# Side-chain replacements in an antibody Fv modelled against OsmY

The target is the osmotically inducible protein OsmY from an unclassified Dyella: MKPSQRGPRDEPGDPAGHAGEQGPRRAQPDDEDILHTICERLAGDADVDASEIDVSVRDGRVLLAGMVPSRQTRRDAEAIAESARGVHEVENRLKVESEDTPPF

The starting binder is an antibody Fv: VH: EVQLVESGPGLVQPSQSLSITCTVSGFYVMAYRMHWVRQSPGKGLEWLGVILIFGKTRYNAAFISRLSITKDNSKSQVFFKMNSLQPNDTAVYYCDRQERVFLPSDYWGQGTLVTVSA VL: DVLMTQSPLSLPVSLGDQASISCRSSQTLLDDDGDNYLEWYLQKPGQSPKLLIYKASNLEYGVPDRFSGSGSGTDFTLKISRVEAEDLGVYYCFQTFSRIHTFGGGTKLEIK

Computed backbone of the complex, before any changes:
Amino acid sequence: MKPSQRGPRDEPGDPAGHAGEQGPRRAQPDDEDILHTICERLAGDADVDASEIDVSVRDGRVLLAGMVPSRQTRRDAEAIAESARGVHEVENRLKVESEDTPPF
Amino acid sequence: EVQLVESGPGLVQPSQSLSITCTVSGFYVMAYRMHWVRQSPGKGLEWLGVILIFGKTRYNAAFISRLSITKDNSKSQVFFKMNSLQPNDTAVYYCDRQERVFLPSDYWGQGTLVTVSA
Amino acid sequence: DVLMTQSPLSLPVSLGDQASISCRSSQTLLDDDGDNYLEWYLQKPGQSPKLLIYKASNLEYGVPDRFSGSGSGTDFTLKISRVEAEDLGVYYCFQTFSRIHTFGGGTKLEIK
């Protein structure tokens, strides 16, 4: 009767519910593959301090959140996310430590 | 299918170190924040710490001097180490996965009981 | 650290009663976007904690609608409109507003 597992979470301002299966399996990466690619690229980029970045992906829509040390890092993280195959949109909610963050 | 399984020593002697491994499957551990929580008779649930996607950690202040959380993304494992155990550290220890930024943890391990002998 | 204070510590009920559990935080949990980072969990003996409510008032998928959460800022309430046997256990509030997260001390819901 009901779905077998956890259902989607519905949040104001967040991407839609749960990840769905996209068309033919080999035609596009699914959200978990996109997520993994973005995280690997952020981790591998010597110029991006990603230590406080969070990434999530739903239906090819990427959310970047957390803290970065500069506006340049914010832009660079967005560009990395936009470069991943299967990404349709990047929502950048990163805050810049030099502008927004209290000391701790 | 997402699974988290804690594996620990069961019994620890006072002043010894505790090591617990959280082995995950069904997702790339690299891409998620991983939290540790314990449940003890004396204090109920206590949040212990988190390891962020790229390895940075945050710890409950009461534990920061003796707690270390690390991970090995290639093994799909998160490691919990706590030094200088005392009998009141007897608890069930859990790892849990945070589903998305701004949302709560969506999957929990079954927990592993650690008893510190008196 | 954000101190989380629950009351009561023990709540004896009869099945079918309404139950109400209070949680107070030492600082606001309300962010600039209007979200309260307060969660409610139920833990039964031998089980992992189960999420009931997130962001103060959102019901987790699969949780019966007899559960509801309310409150904002520093004062929060969990209500159960008609307690069932499966609802017995220890309830915890949990804040994730701070980088260092904190549980409340727990409220044991038990039969009179």

Binder residues are marked HC (heavy chain) or LC (light chain) and numbered sequentially along each chain; unmarked residues belong to the target. All structures and outcomes here are predictions, and none has been checked by experiment.

Initially, CDR-H1 and CDR-H2 lie against a target helix bearing Glu32, Leu35 and Cys39. CDR-H2 also meets Glu52 and Asp54, where a loop becomes a strand, while CDR-H3 covers Leu63 and Ala65. The light chain reaches Glu52 and the N-terminal segment. Each step is compared with the current lead, the best design so far.

## Step 1: HC Lys56→Tyr

HC Lys56 in CDR-H2 packs against Ser51 and Glu52, forming a salt bridge with the latter. With tyrosine here, the predicted grip loosens sharply. No reliable pose emerges, but the acidic loop probably favors a flexible cation over a neutral ring.

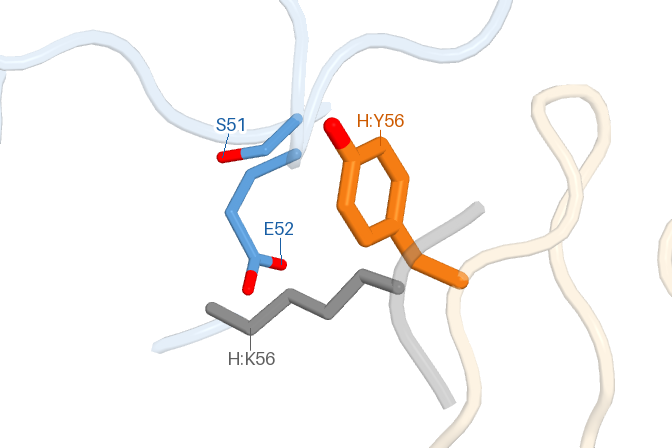
HC Lys56→Tyr beside Ser51 and Glu52, with the old side chain gray, the new one orange and target residues blue. Throughout, dashed lines are the polar contacts of just the one model drawn; a bond that most other predictions lack is treated as absent in the text.

## Step 2: HC Arg100→Asn + HC Phe102→Gly

In CDR-H3, HC Arg100 hydrogen-bonds to Ser56 but lies near the like-charged Arg58 of the target, while HC Phe102 rests on Leu63 and Ala65. The double replacement shows essentially no change in computed affinity and is not kept.

The asparagine only grazes the strands, and the glycine loses contact. In the shifted pose, HC Val101 gains a backbone hydrogen bond to Asp54, while HC Tyr32 loses its bond to Glu32. Gains and losses may cancel.

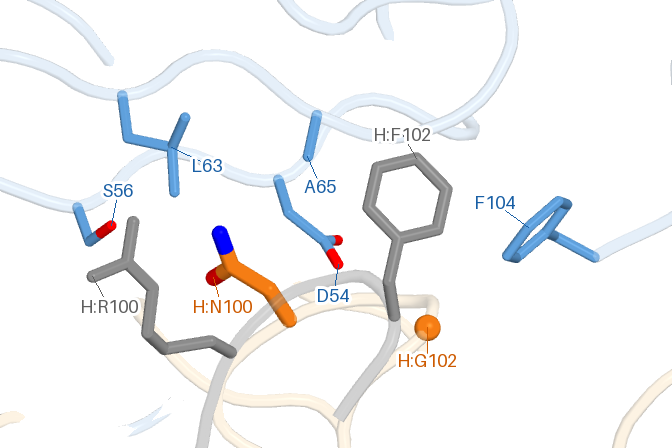
HC Arg100→Asn + HC Phe102→Gly near Asp54, Ser56, Leu63 and Ala65, with the old binder laid onto the new pose.

## Step 3: HC Pro104→Ser + LC Tyr61→Phe

HC Pro104 in CDR-H3 packs on Arg9 and makes a backbone hydrogen bond to it; LC Tyr61 in CDR-L2 touches Arg6. Swapping in serine and phenylalanine is expected to leave a weaker binder. The phenylalanine reaches Gln5 and Arg6, but the serine releases Arg9. Losing proline's rigidity may matter, although neither replacement is tested alone.

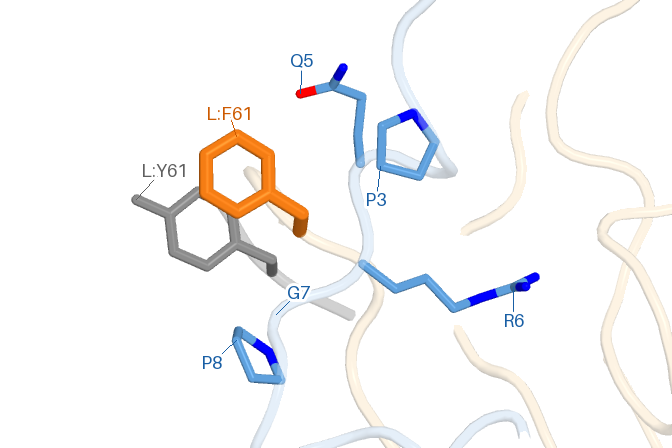
LC Tyr61→Phe beside Gln5, Arg6 and neighboring target residues.

## Step 4: HC Phe54→Tyr

HC Phe54 in CDR-H2 sits among Cys39, Leu42, Ala43 and Ala50. Predicted binding by the tyrosine variant trails far behind the current lead, and no dependable pose is found. Only a hydroxyl has been added, suggesting that this nonpolar pocket lacks the room or the polar partner to accept it.

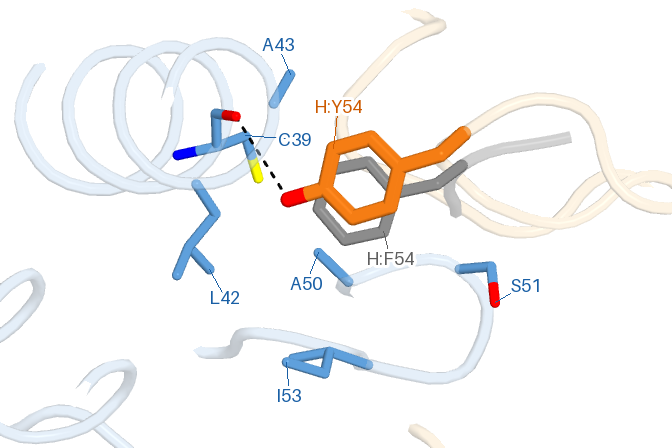
HC Phe54→Tyr among Cys39, Leu42, Ala43 and Ala50.

## Step 5: HC Phe102→Leu + LC Arg99→Thr

HC Phe102 covers Leu63 and Ala65, and LC Arg99 in CDR-L3 forms a salt bridge with Glu52. These replacements are flagged for a predicted loss of affinity. The leucine merely brushes Leu63, and the threonine makes no lasting contact. Since step 2 tolerates removal of the ring, the missing salt bridge is the likelier cause.

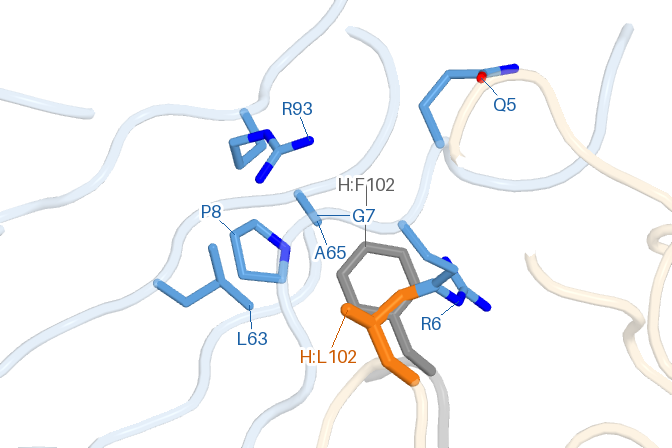
HC Phe102→Leu with Leu63, Ala65 and Arg93.

## Step 6: HC Ala31→Leu + LC Arg99→Asn

HC Ala31 in CDR-H1 touches Leu35, while LC Arg99 pairs with Glu52. With leucine and asparagine in their places, the modelled grip loosens.

The leucine spreads across Glu32, Leu35, His36 and Cys39, but its neighbors lose some helix contacts, and the asparagine leaves Glu52. Steps 5 and 6 both remove LC Arg99, which implicates its charge without isolating it.

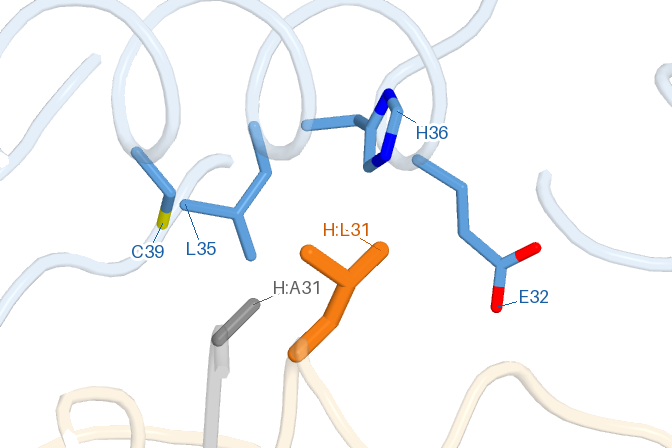
HC Ala31→Leu against Glu32, Leu35, His36 and Cys39.

## Step 7: HC Arg58→Tyr + LC Phe97→Val

HC Arg58 in CDR-H2 forms another salt bridge with Glu52; LC Phe97 in CDR-L3 has no stable target contact. This variant shows a gain in computed affinity and becomes the current lead.

The tyrosine hydrogen-bonds to Glu52, the valine stays off the target, and a shift brings LC Asp33 against Arg93. With HC Lys56 and LC Arg99 already near Glu52, a neutral donor may relieve crowding of positive charge, though the valine could also contribute.

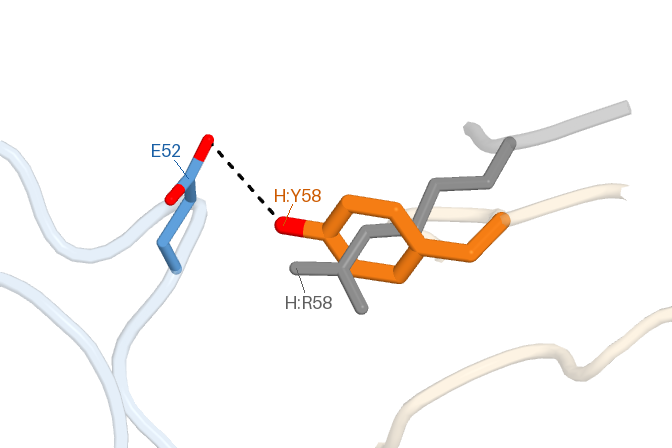
HC Arg58→Tyr beside Glu52.

## Step 8: LC Tyr37→Glu

LC Tyr37 in CDR-L1 only skims Arg93. Glutamate here is predicted to leave a weaker binder. It finds no steady partner, and LC Asp33 trades its contact with Arg93 for a salt bridge to Lys95. Additional negative charge may unsettle this already aspartate-rich loop.

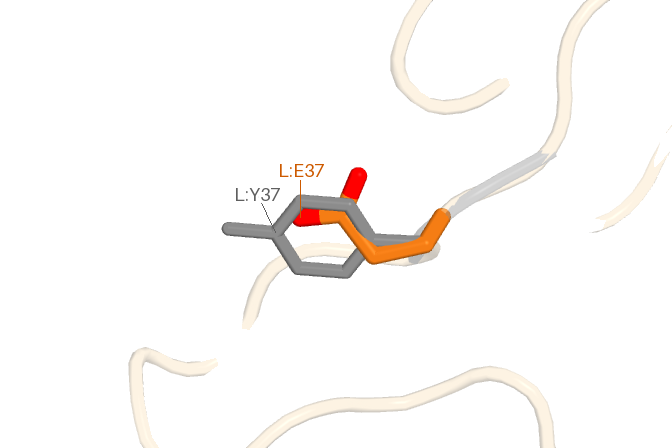
LC Tyr37→Glu, with the old binder laid onto the new pose and no target residue close enough to draw.

## Step 9: HC Tyr28→His + HC Tyr58→Arg

HC Tyr28 in CDR-H1 packs on Glu32 and His36 and hydrogen-bonds to the latter; HC Tyr58 bonds to Glu52. Modelled binding with histidine and arginine falls short of the current lead. The histidine keeps the packing, with a backbone hydrogen bond to Glu32, and the arginine restores its salt bridge. Renewed charge crowding is plausible, but either replacement could be responsible.

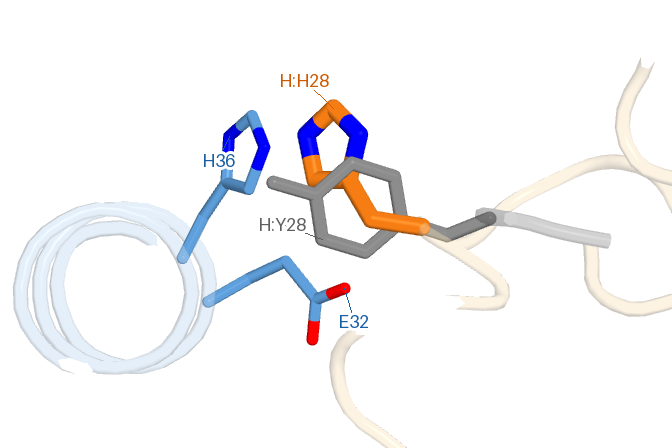
HC Tyr28→His against Glu32 and His36.

## Step 10: LC Gln27→Val

LC Gln27 in CDR-L1 makes no persistent target contact. Its replacement by valine registers as having little predicted effect on affinity and is not retained. The valine also stays clear of the target, consistent with a position outside the interface.

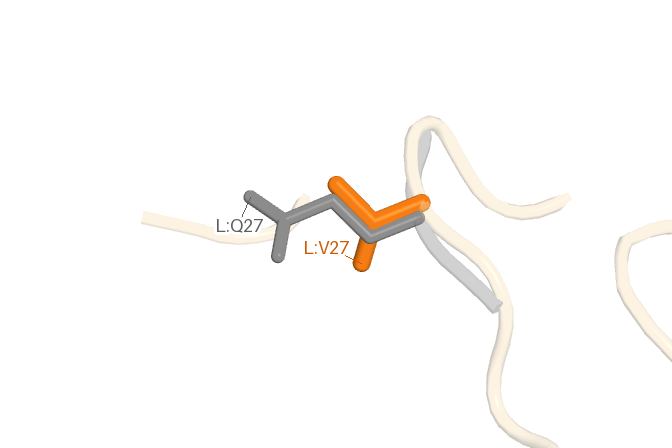
LC Gln27→Val, with the old binder laid onto the new pose and no target residue within drawing range.

## Step 11: HC Leu103→Ala

HC Leu103 lies in CDR-H3 without steadily touching the target. With alanine here, the predicted grip tightens, and the variant becomes the current lead.

The alanine makes no contact either, but the pose adjusts: HC Leu52 and HC Tyr58 pack on Glu52, and HC Phe54 reaches Ile53, while HC Tyr28 leaves His36. The smaller side chain may let the loops seat more closely.

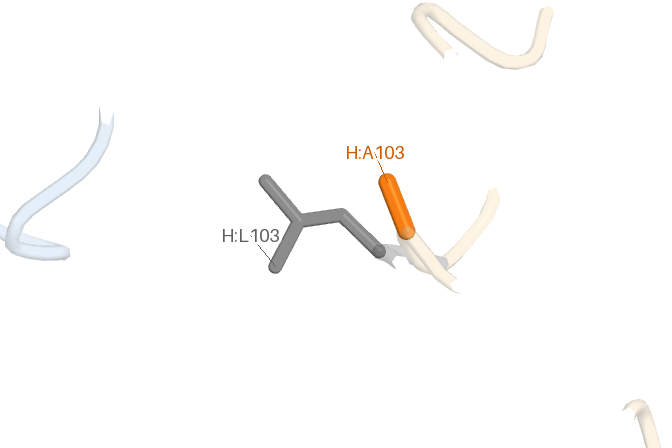
HC Leu103→Ala, with the old binder laid onto the new pose and no target residue near enough to show.

## Step 12: HC Phe54→Tyr + HC Tyr58→Gln

HC Phe54 fills its pocket, now including Ile53, and HC Tyr58 packs and hydrogen-bonds against Glu52. The tyrosine and glutamine variant shows a large loss in computed affinity and yields no trustworthy pose. Step 4 suggests that the added hydroxyl is sufficient to explain this, so the glutamine's effect remains unknown.

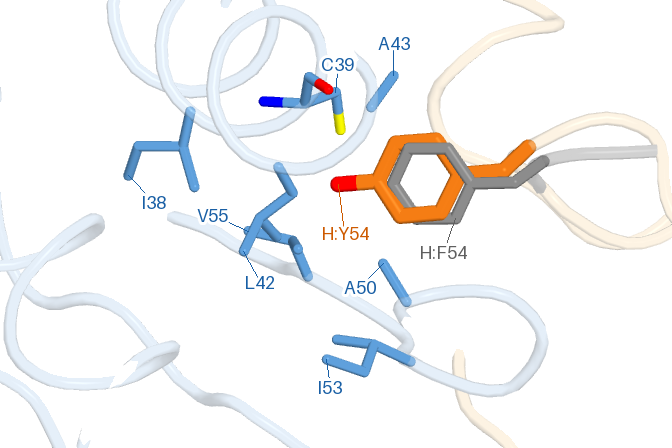
HC Phe54→Tyr near Cys39, Leu42, Ala43, Ala50 and Ile53, with the variant laid onto the earlier design's pose.

## Step 13: HC Tyr58→Arg

HC Tyr58 offers Glu52 both a ring and a hydroxyl. Restoring arginine alone is expected to leave a much weaker binder. The salt bridge returns, but without the ring's packing, and LC Arg99 stops packing on Glu52. This isolates the preference for tyrosine suggested by steps 7 and 9, and fits the idea that another cation crowds the site.

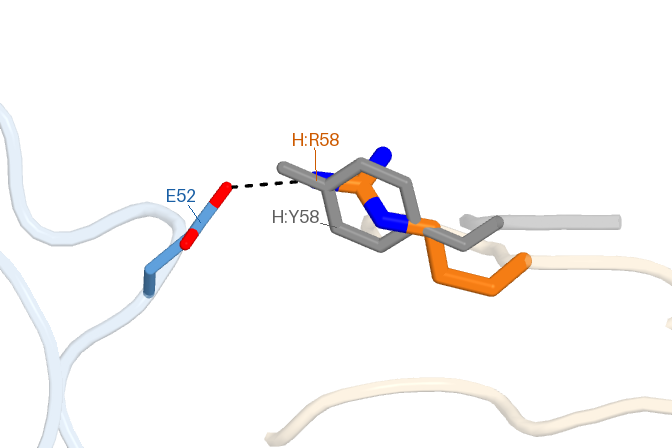
HC Tyr58→Arg beside Glu52.

## Step 14: HC Met30→Asn + LC Glu60→Asp

HC Met30 in CDR-H1 lies on His36 and Cys39; LC Glu60 in CDR-L2 no longer holds its initial partner, Arg9. Predicted binding with asparagine and aspartate resembles that of the current lead, which stands. The asparagine only grazes His36 and the aspartate has no steady partner, so the methionine's packing appears to contribute little.

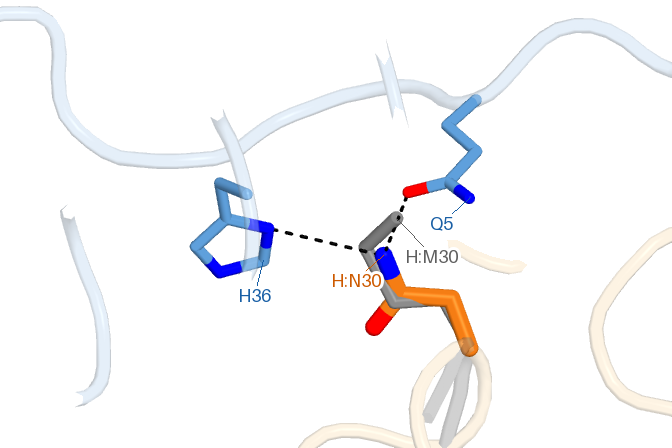
HC Met30→Asn with His36 and Gln5, the old binder laid onto the new pose.

## Step 15: HC Asp106→Val

HC Asp106, at the base of CDR-H3, has no stable target contact. Valine here is flagged for a large predicted loss of affinity. It too stays off the target, yet HC Arg100 leaves Asp54 and Ala65, and HC Phe54 leaves Ile53, while CDR-H1 gains helix contacts. An aspartate here often braces CDR-H3, so the effect may be structural.

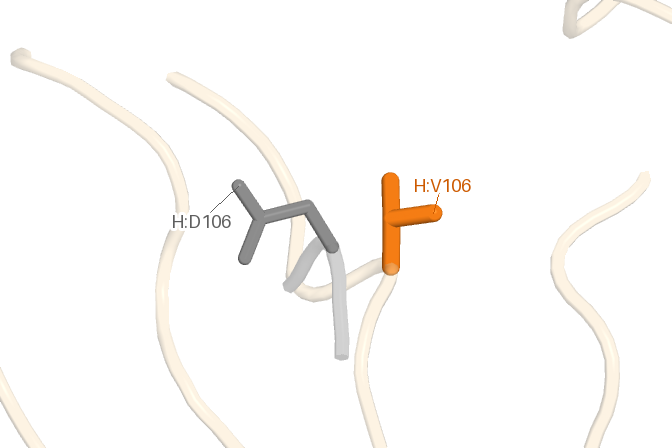
HC Asp106→Val, with the old binder laid onto the new pose and no target residue close enough to appear.

## Step 16: LC Asp31→Asn

LC Asp31 in CDR-L1 now forms a salt bridge with Lys95. With asparagine, the modelled grip loosens. The contact disappears, and the shifted pose also separates HC Phe54 from Ile53. Because the two side chains are similar in size, the negative charge is probably what matters.

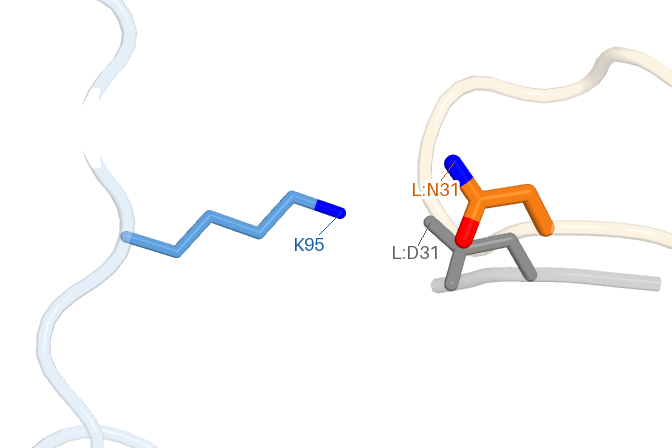
LC Asp31→Asn near Lys95.

## Step 17: HC Val29→Leu + HC Arg100→Asn

HC Val29 in CDR-H1 has no lasting target contact, while HC Arg100 packs on Asp54, Leu63 and Ala65. The double replacement shows a gain in computed affinity and becomes the current lead.

The leucine remains off the target, and the asparagine keeps Asp54 and Ala65. HC Phe102 now packs on Ala65 and Arg93, and LC Asp31 on Pro103. A shorter, neutral residue may help CDR-H3 settle, but the same asparagine accompanies no net gain in step 2, and neither replacement can take sole credit.

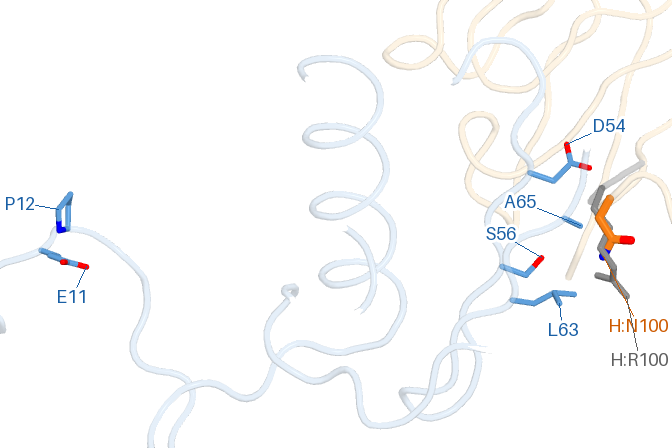
HC Arg100→Asn near Asp54, Ser56, Leu63 and Ala65.

## Step 18: HC Ile53→Met + HC Phe102→Gly

HC Ile53 in CDR-H2 touches Asp54, and HC Phe102 contacts Ala65, Arg93, Lys95 and Pro103. Swapping in methionine and glycine is predicted to leave an about equally good binder, and neither is kept. The methionine extends to Val55, while the glycine loses the ring's contacts. Either the changes offset each other or, as step 2 also hints, the ring matters less than its contacts imply.

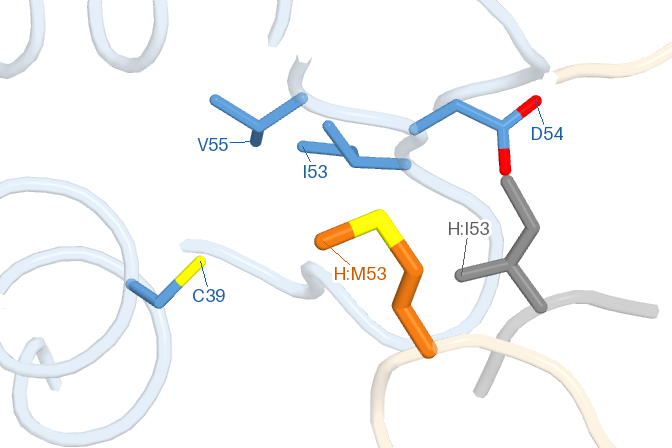
HC Ile53→Met beside Asp54 and Val55.

## The resulting design

The best design comes from step 17: VH: EVQLVESGPGLVQPSQSLSITCTVSGFYLMAYRMHWVRQSPGKGLEWLGVILIFGKTYYNAAFISRLSITKDNSKSQVFFKMNSLQPNDTAVYYCDRQENVFAPSDYWGQGTLVTVSA VL: DVLMTQSPLSLPVSLGDQASISCRSSQTLLDDDGDNYLEWYLQKPGQSPKLLIYKASNLEYGVPDRFSGSGSGTDFTLKISRVEAEDLGVYYCFQTVSRIHTFGGGTKLEIK

It carries HC Val29→Leu + HC Arg58→Tyr + HC Arg100→Asn + HC Leu103→Ala + LC Phe97→Val. Its predicted binding is far stronger than the starting design's, and its interface is modelled with confidence. The light chain has left the N-terminal segment and now engages Lys95, Glu97 and the C-terminal tail.

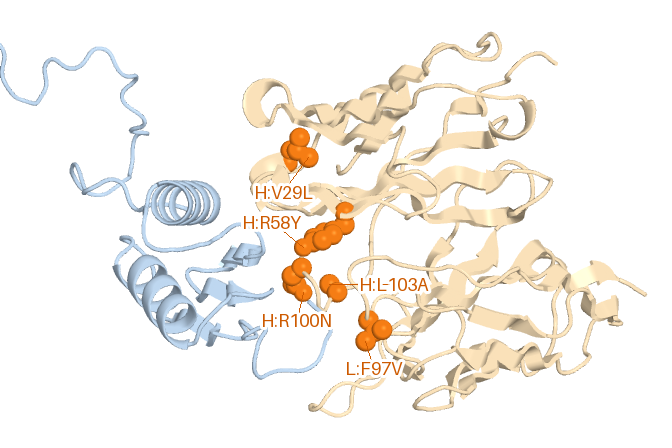
The final complex, with the target pale blue, the binder pale orange and side chains differing from the start as orange spheres.

## What this target wants from a binder

The predictions favor phenylalanine at HC 54, in the nonpolar pocket formed by Cys39, Leu42, Ala43, Ala50 and Ile53. Around Glu52 they favor lysine at HC 56, tyrosine at HC 58 and, less certainly, arginine at LC 99. Lys95 is best met by a negative charge at LC 31. HC Arg33 and the backbone of HC Val101 also hold Asp54 in the final model, although neither position is varied.

Residues with little or no target contact matter too: the models prefer a small side chain at HC 103, aspartate at HC 106 and tyrosine at LC 37. Leucine at HC 29 and asparagine at HC 100 are supported only as a pair, while HC 30, HC 102 and LC 27 appear more tolerant.

The predictions argue against adding a hydroxyl to the pocket, crowding Glu52 with arginine at HC 58, removing the charges that face Glu52 and Lys95, or giving up the aspartate at the base of CDR-H3.